# Substitutions in an antibody Fv against a UPF0102 protein

The target is UPF0102 protein SAMN05421880_10498, from Pseudomonadota.

Target sequence: MKGSDAEHLAAQFLQRQHLILIEKNYRCRFGEIDLIMRDDTVLVFVEVRMRSNNSFGGAAASITTTKQGKLIRAARHYLIQLNVVPACRFDVVLLTGTHNPEIRWIKNAFGE

Starting Fv, numbered sequentially along each chain: VH: QITLKESGPTLVKPTQTLTLTCTVSGFSLTSHQVHWIRQPPGKALEWLGVIFSDGFKEYNAAFMSRLTITKDNSKNQVVLTMNNMDPVDTATYYCARDDEDTGIIVYWGQGTLVTVSS VL: DIQMTQSPSSLSASVGDRVTITCKASQDISKELAWYQQKPGKAPKLLIYDASKRQTGVPDRFSGSGYGTDFTFTISSLQPEDIATYFCQQNYSTSMTFGQGTKLEIK

Here is the predicted structure of the unmutated complex.
């Protein structure tokens, strides 16, 4: 399963949870944000992760300090372009399996 | 050893197009992003833009209308093209590589002075 | 864009002196500040990043501090080889900006 396929599946899943898709694959020199969604009035920055199987437990939702820093910097760049800065959070969507993957959504996976 | 080296003309006439080439060694352009930064004589450095490992580009808004950055991964070359040069564009031009985790510029080329005059 | 203002613009000091240079950002940039050394005819060299962290291979006499808008760079005991221009750079926004530099000379 390709990364673009996983991002599409994650976006569809979150839309079924009543989130609104704002943008895919926002990028700047600090990093990339896979999905930017809106949950009512809250802006949600989503990291999509994939695994072929669940062979070494369920700790895949953890994001390294380095990756968190890159996501925070990229989100900051996005927010600077807005006139009104909304409340924000960072979520993770984990897809497990190569065919018909299981989806795990982790709200507020990390923060500043 | 990570190195970057700028090459191209040292004298350009007003209205002409500048083309500079950055040749890199010790890292792959498919793995790292490369910046162009210039320093007018006696003035602060100015960031021009960056080309990403996948070819996506980001430019300083002040130069965006006349600036193009491209690359050839197999030749280890990053190319700066700047249209409609003016005497105020006289500067030392650097290519540089950041640290991929922090975005901090760590490796600099030696720089090349480009003079824009009649 | 974020303006970076350095002070002083030039400085004369004796070997062994403590040297302090300041950099002020026009808005809060957290700790996202780097300091560079540039010798005549040479490319800049990174000394300090994230306001206070020394780059690998940089001598202990170089240090930095600050958060938000006000930042300080210090050479604890000036050496002859430290003659250079020093400048700050904000790494807070994608459009990075640089201070105008401080030219350091030996008396």
């Amino acid at each position: 399963m390709k990364g673009s396929d996983a991002e599409h599946l994650a976006a569809q899943f979150l839309q079924r949870q009543h989130l609104i898709l704002i943008e895919k694959n926002y990028r700047c020199r600090f990093g990339e944000i896979d999905l930017i969604m809106r949950d009512d009035t809250v802006l949600v920055f989503v990291e999509v992760r994939m695994r072929s199987n669940n062979s070494f437990g369920g700790a895949a939702a953890s994001i390294t300090t380095t990756k968190q820093g890159k996501l925070i910097r990229a989100a900051r760049h996005y927010l600077i372009q807005l006139n009104v800065v909304p409340a924000c959070r960072f979520d993770v969507v984990l897809l497990t399996g190569t065919h018909n993957p299981e989806i795990r959504w982790i709200k507020n996976a990390f923060g500043e | 050893q990570i190195t970057l080296k700028e090459s191209g003309p040292t004298l350009v006439k007003p209205t002409q197009t500048l083309t500079l080439t950055c040749t890199v060694s010790g890292f792959s352009l498919t793995s790292h992003q490369v910046h162009w930064i210039r320093q007018p004589p006696g003035k602060a450095l100015e960031w021009l833009g960056v080309i990403f490992s996948d070819g996506f580009k980001e430019y300083n808004a002040a130069f965006m209308s006349r600036l193009t950055i491209t690359k050839d991964n197999s030749k280890n070359q990053v190319v700066l093209t700047m249209n409609n040069m003016d005497p105020v564009d006289t500067a030392t031009y650097y290519c540089a590589r950041d640290d991929e985790d922090t975005g901090i510029i760590v490796y600099w080329g030696q720089g090349t002075l480009v003079t824009v005059s009649s | 864009d974020i303006q970076m203002t350095q002070s002083p613009s030039s400085l004369s000091a004796s070997v062994g002196d403590r040297v302090t240079i300041t950099c002020k950002a026009s808005q809060d940039i957290s700790k996202e500040l780097a300091w560079y050394q540039q010798k005549p005819g040479k490319a800049p060299k990174l000394l300090i990043y994230d306001a206070s962290k020394r780059q690998t291979g940089v001598p202990d006499r170089f240090s930095g501090s600050g958060y938000g808008t006000d930042f300080t760079f210090t050479i604890s005991s000036l050496q002859p080889e430290d003659i250079a221009t020093y400048f700050c750079q904000q790494n807070y926004s994608t459009s990075m900006t640089f201070g105008q530099g401080t030219k350091l000379e030996i008396k």

All structures and binding outcomes described here are computed predictions, not measurements.

## 1. Heavy-chain D54M and light-chain T94W

Heavy-chain Asp54, in CDR-H2, forms a salt bridge with target Arg27. Light-chain Thr94, in CDR-L3, lies against target Cys28, Arg29, Phe30 and His77, hydrogen-bonding to His77 and, through its backbone, to Arg29. The pair's predicted effect is to reduce binding sharply, so the starting design remains the reference, the best design so far. No reliable complex emerges, and neither substitution can be blamed alone.

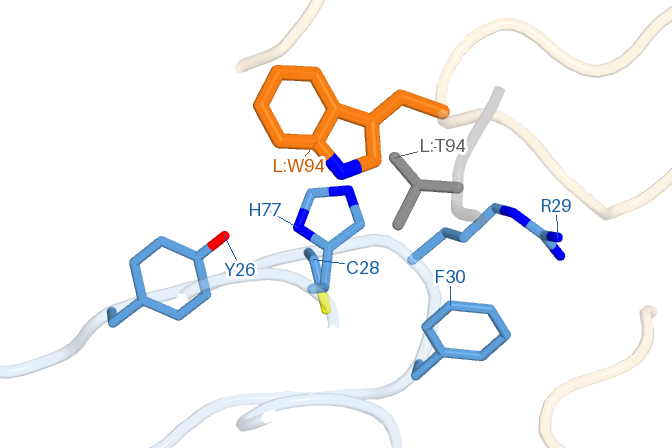
Light-chain T94W near target Tyr26, Cys28, Arg29, Phe30 and His77, with the old side chain gray, the new one orange and target residues blue. Dashes in these pictures mark polar contacts in a single prediction; the description keeps to bonds found in a majority of the models.

## 2. Heavy-chain Q33D

Heavy-chain Gln33, in CDR-H1, hydrogen-bonds to the backbone of target Arg29. If Q33D is introduced, binding is expected to weaken greatly. The variant's placement is uncertain, but aspartate is shorter and lacks a side-chain donor, so it probably cannot keep that bond.

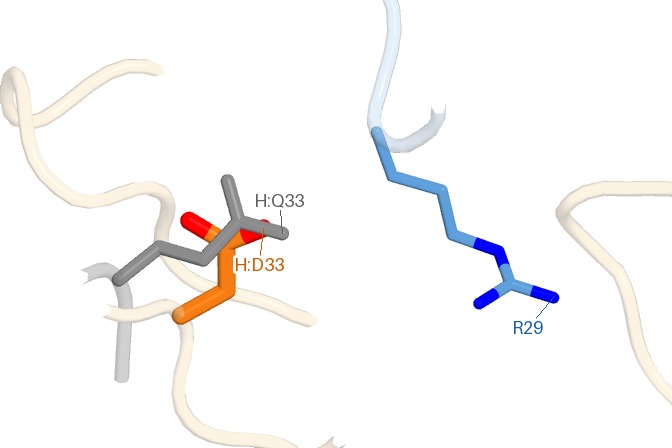
Heavy-chain Q33D beside target Arg29.

## 3. Heavy-chain T102W and light-chain N91S

Heavy-chain Thr102, in CDR-H3, grazes target Phe30 and Arg73. Light-chain Asn91, in CDR-L3, hydrogen-bonds to target Arg29 and rests against Phe30. Introduced together, these substitutions severely impair predicted binding. No dependable structure shows whether the added bulk, the loss of the amide or both are responsible.

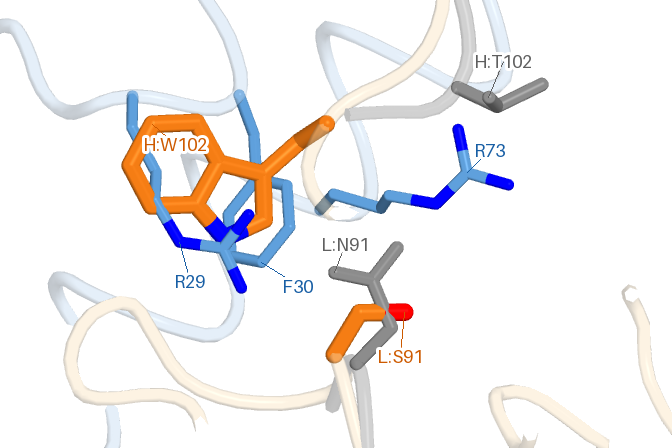
Light-chain N91S and heavy-chain T102W laid onto the earlier design's pose, with target Arg29, Phe30 and Arg73.

## 4. Light-chain T94K

This step changes only light-chain Thr94, which contacts target Cys28, Arg29, Phe30 and His77. T94K is a predicted setback for binding. The new contacts are unresolved, but a long cation plausibly fits poorly in a close-packed site beside target Arg29.

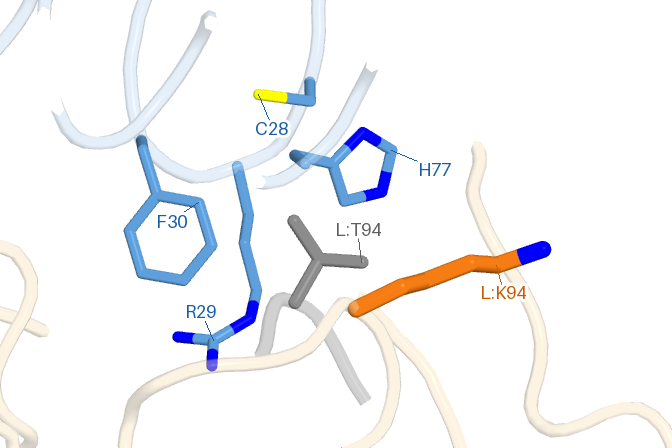
Light-chain T94K among target Cys28, Arg29, Phe30 and His77.

## 5. Heavy-chain F52L

Heavy-chain Phe52, in CDR-H2, lies along target Arg27, Cys28 and Arg29. F52L outperforms the reference in predicted binding and is carried forward. Leucine keeps contact with both arginines, though not Cys28, and heavy-chain Val50 now meets target Arg29. The smaller hydrophobic side chain may let neighboring residues settle closer.

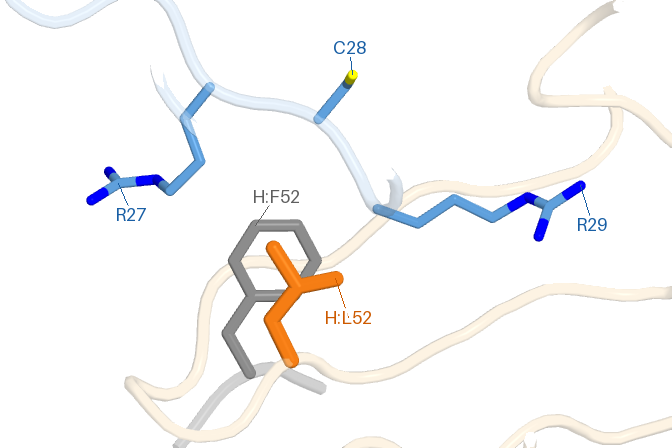
Heavy-chain F52L with target Arg27, Cys28 and Arg29.

## 6. Light-chain N91Q and T94R

Light-chain Asn91 and Thr94 both hydrogen-bond to target Arg29 and touch Phe30, with the threonine also engaging target Cys28 and His77. With these substitutions, the modelled interaction is badly undermined. The variant finds no convincing binding position, perhaps because longer side chains crowd this target loop.

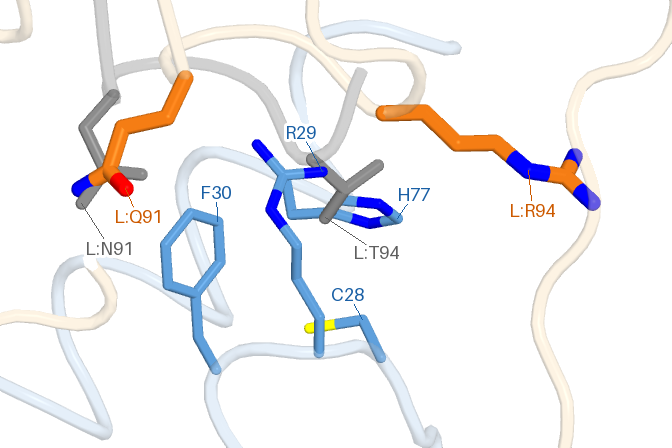
Light-chain T94R and N91Q with target Cys28, Arg29, Phe30 and His77.

## 7. Light-chain Y92Q

Light-chain Tyr92, in CDR-L3, rests on the target's helical residues Arg76 and Ile80. Relative to the reference, Y92Q reduces predicted binding. Glutamine only brushes the surface, and light-chain Thr94 loses its packing against target Cys28 and Phe30. The broad ring probably helps seat the whole CDR.

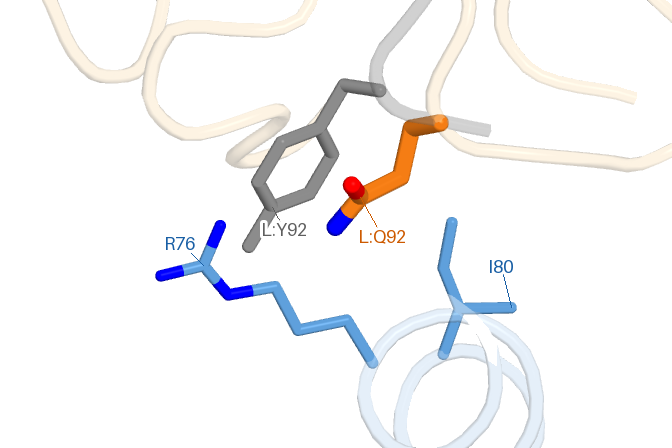
Light-chain Y92Q beside target Arg76 and Ile80.

## 8. Light-chain N91S

This time light-chain Asn91 alone is replaced, the residue that hydrogen-bonds to target Arg29 and contacts Phe30. If serine takes its place, binding is predicted to weaken. Serine makes only marginal contact with either target residue, which suggests it is too short.

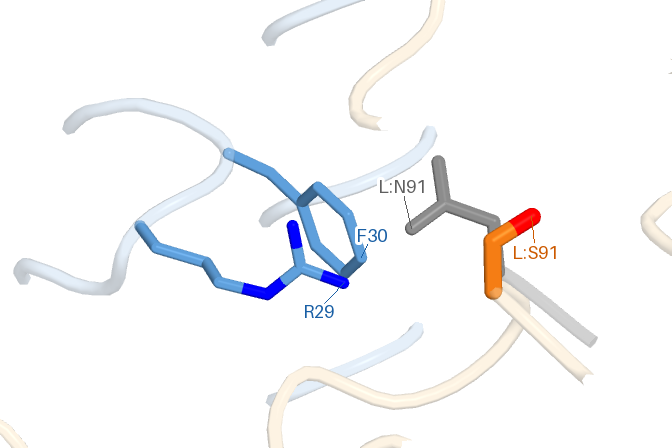
Light-chain N91S beside target Arg29 and Phe30.

## 9. Heavy-chain E58I

Heavy-chain Glu58, in CDR-H2, touches target Cys28 and hydrogen-bonds to the backbone of Arg29. When introduced into the reference, E58I greatly impairs computed binding. The complex cannot be modelled with confidence, but isoleucine's side chain cannot hydrogen-bond, and losing an acid near the target's arginines is probably costly too.

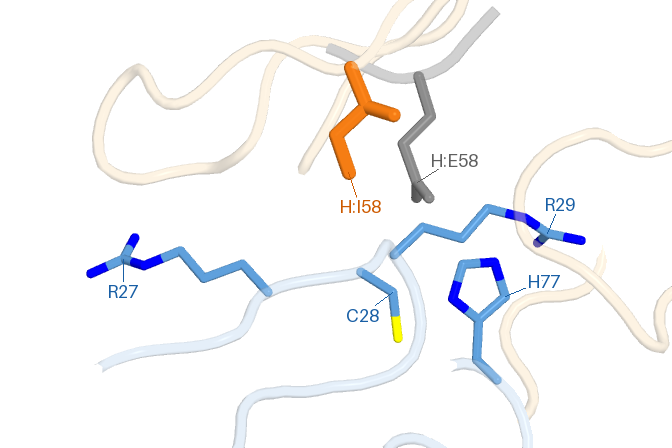
Heavy-chain E58I with target Arg27, Cys28, Arg29 and His77.

## 10. Light-chain S93G

Light-chain Ser93, in CDR-L3, hydrogen-bonds through its backbone to target Arg29. S93G is a predicted improvement for binding and joins F52L in the reference.

Glycine keeps the backbone bond. Heavy-chain Glu58 gains a hydrogen bond to target His77, while light-chain Thr94 and Met96 gain packing against target Gln81 and Arg29, respectively. In exchange, target Arg29 loses its packing with heavy-chain Val50 and Leu52 and its bond to the heavy-chain Gly103 backbone. Glycine's small size or flexibility may allow a better overall fit.

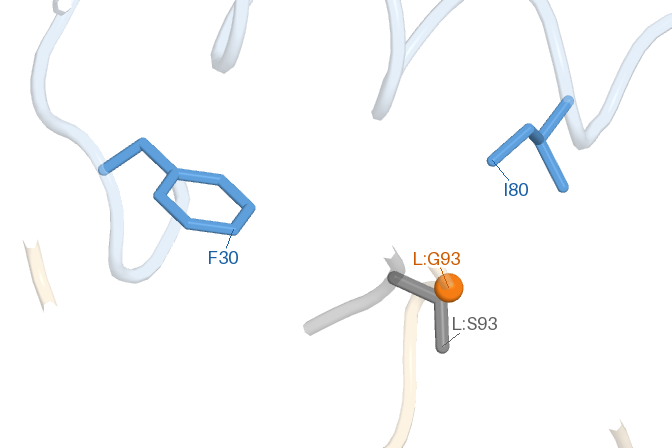
Light-chain S93G near target Phe30 and Ile80.

## 11. Light-chain Y92E and S95H

Light-chain Tyr92 covers target Arg76 and Ile80, while light-chain Ser95 skims target Arg29. In predicted binding, this pair falls far short of the reference. Glutamate forms a salt bridge with target Arg76 but leaves Ile80, and histidine finds no stable partner. Light-chain Glu32 loses its own bridge to target Arg76, so the new acid may merely displace an existing one while giving up the ring's packing.

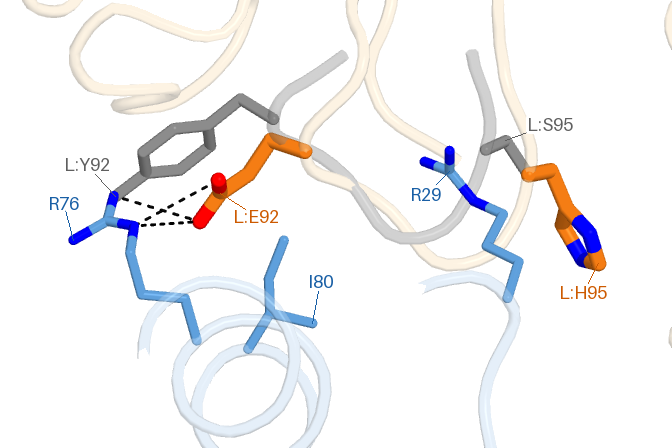
Light-chain Y92E and S95H with target Arg29, Arg76 and Ile80.

## 12. Light-chain G93V

Light-chain Gly93 contributes a backbone hydrogen bond to target Arg29. With G93V, the predicted interaction is strongly undermined. Valine keeps that bond and reaches target Ile80, and some heavy-chain packing returns. However, light-chain Tyr92 loses target Ile80, light-chain Thr94 loses target Gln81, and light-chain Asp50 loses a salt bridge with target Arg73. A branched side chain here seems to push its neighbors off the helix.

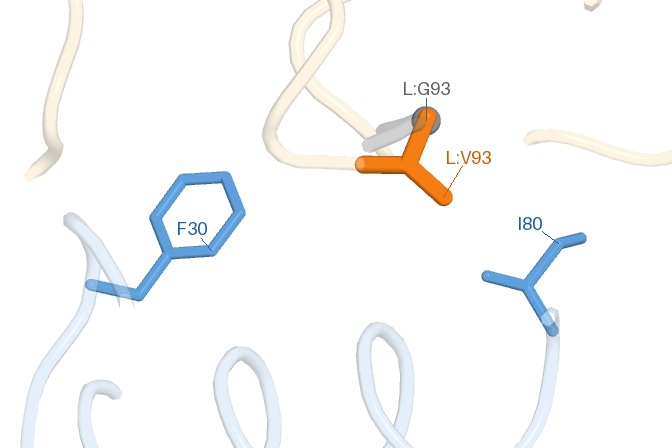
Light-chain G93V near target Phe30 and Ile80.

## 13. Heavy-chain F56K and G103V

Heavy-chain Phe56, in CDR-H2, leans on target Arg27, and heavy-chain Gly103, in CDR-H3, scarcely reaches target Arg29. The pair's predicted effect is to improve binding, and both enter the reference.

Lysine retains the packing on target Arg27 and adds a hydrogen bond to its backbone, while valine fits against target Arg29 and Phe30. Heavy-chain Leu52 now contacts target Arg27, Cys28 and Arg29, although heavy-chain Asp101 leaves target Thr66 and light-chain Asp50 loses its bridge to target Arg73. A closer hold on target residues 27–30 probably outweighs these losses, but neither substitution is tested alone.

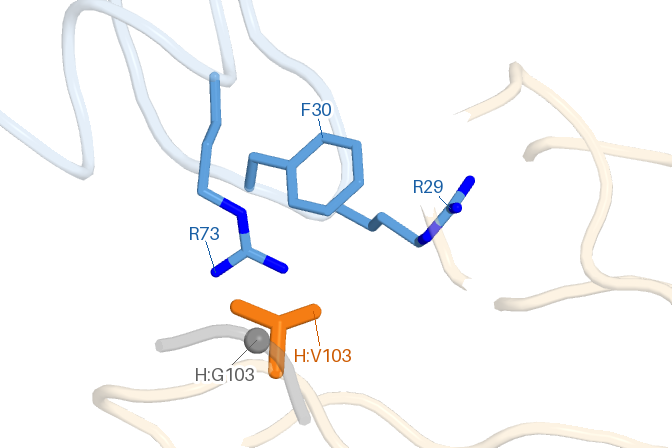
Heavy-chain G103V with target Arg29, Phe30 and Arg73.

## 14. Heavy-chain E58H and light-chain E32Q

Heavy-chain Glu58 touches target Cys28 and holds Arg29 by a hydrogen bond and a salt bridge. Light-chain Glu32, in CDR-L1, pairs with target Arg73 and Arg76. If both are replaced, binding is expected to weaken sharply. Histidine makes only glancing contacts, and glutamine retains just a hydrogen bond to target Arg73. Lost charge pairing is the likely cause, though each site's share is unknown.

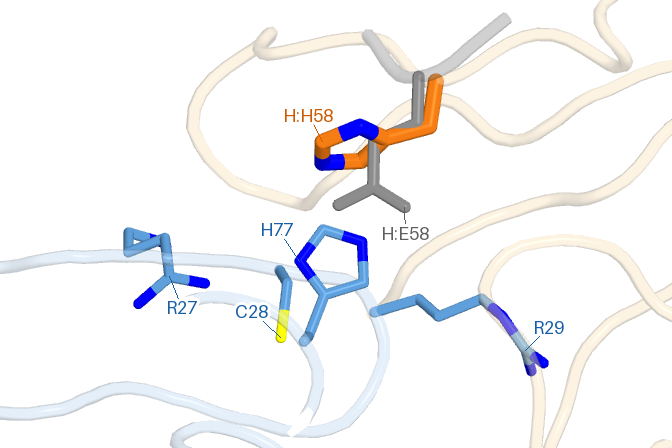
Heavy-chain E58H with target Arg27, Cys28, Arg29 and His77.

## 15. Light-chain Y92N

Light-chain Tyr92 lies against target Arg76 and Ile80, with its backbone now bonded to that arginine. When introduced, Y92N impairs predicted binding. Asparagine hardly reaches either residue. Despite some gains elsewhere, light-chain Glu32 loses target Arg76, and light-chain Thr94 loses its packing on target His77. As in step 7, a small amide appears unable to stand in for the ring.

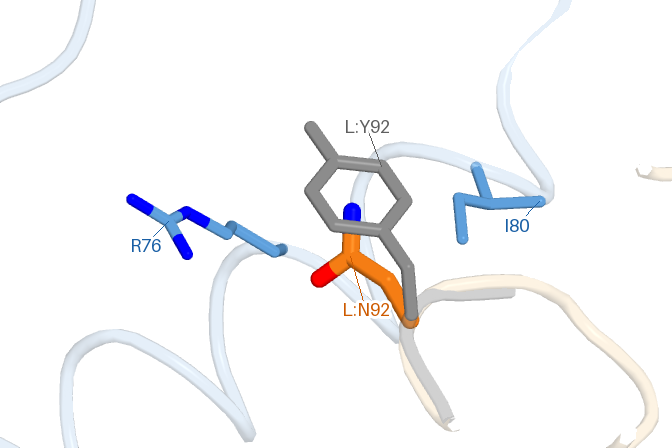
Light-chain Y92N beside target Arg76 and Ile80.

## What the target wants from a binder

The best design carries heavy-chain F52L, F56K and G103V and light-chain S93G. It is predicted to bind far better than the start, through a confidently modelled interface.

Final sequence: VH: QITLKESGPTLVKPTQTLTLTCTVSGFSLTSHQVHWIRQPPGKALEWLGVILSDGKKEYNAAFMSRLTITKDNSKNQVVLTMNNMDPVDTATYYCARDDEDTVIIVYWGQGTLVTVSS VL: DIQMTQSPSSLSASVGDRVTITCKASQDISKELAWYQQKPGKAPKLLIYDASKRQTGVPDRFSGSGYGTDFTFTISSLQPEDIATYFCQQNYGTSMTFGQGTKLEIK

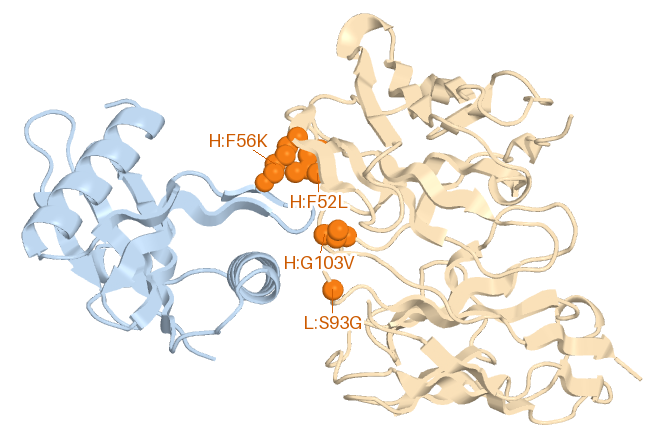
The whole final complex, with the target pale blue, the binder pale orange and side chains that differ from the start as orange spheres.

The predictions favor a binder that surrounds the target's Arg29–Phe30 loop and meets its arginines with acids: heavy-chain Asp54 for target Arg27, heavy-chain Glu58 for target Arg29, and light-chain Glu32 for target Arg73 and Arg76. Around that loop, they favor amides of suitable length at heavy-chain Gln33 and light-chain Asn91, leucine at heavy-chain position 52, and heavy-chain Val103 together with Lys56. Toward the target helix, they favor a light-chain run of aromatic Tyr92, minimal Gly93 and compact Thr94.

The predictions disfavor replacing those acids or amides, exchanging the ring of light-chain Tyr92 for a smaller polar group, and adding bulk at light-chain positions 93 or 94. For heavy-chain Asp54 and light-chain Glu32, that advice rests on paired substitutions only.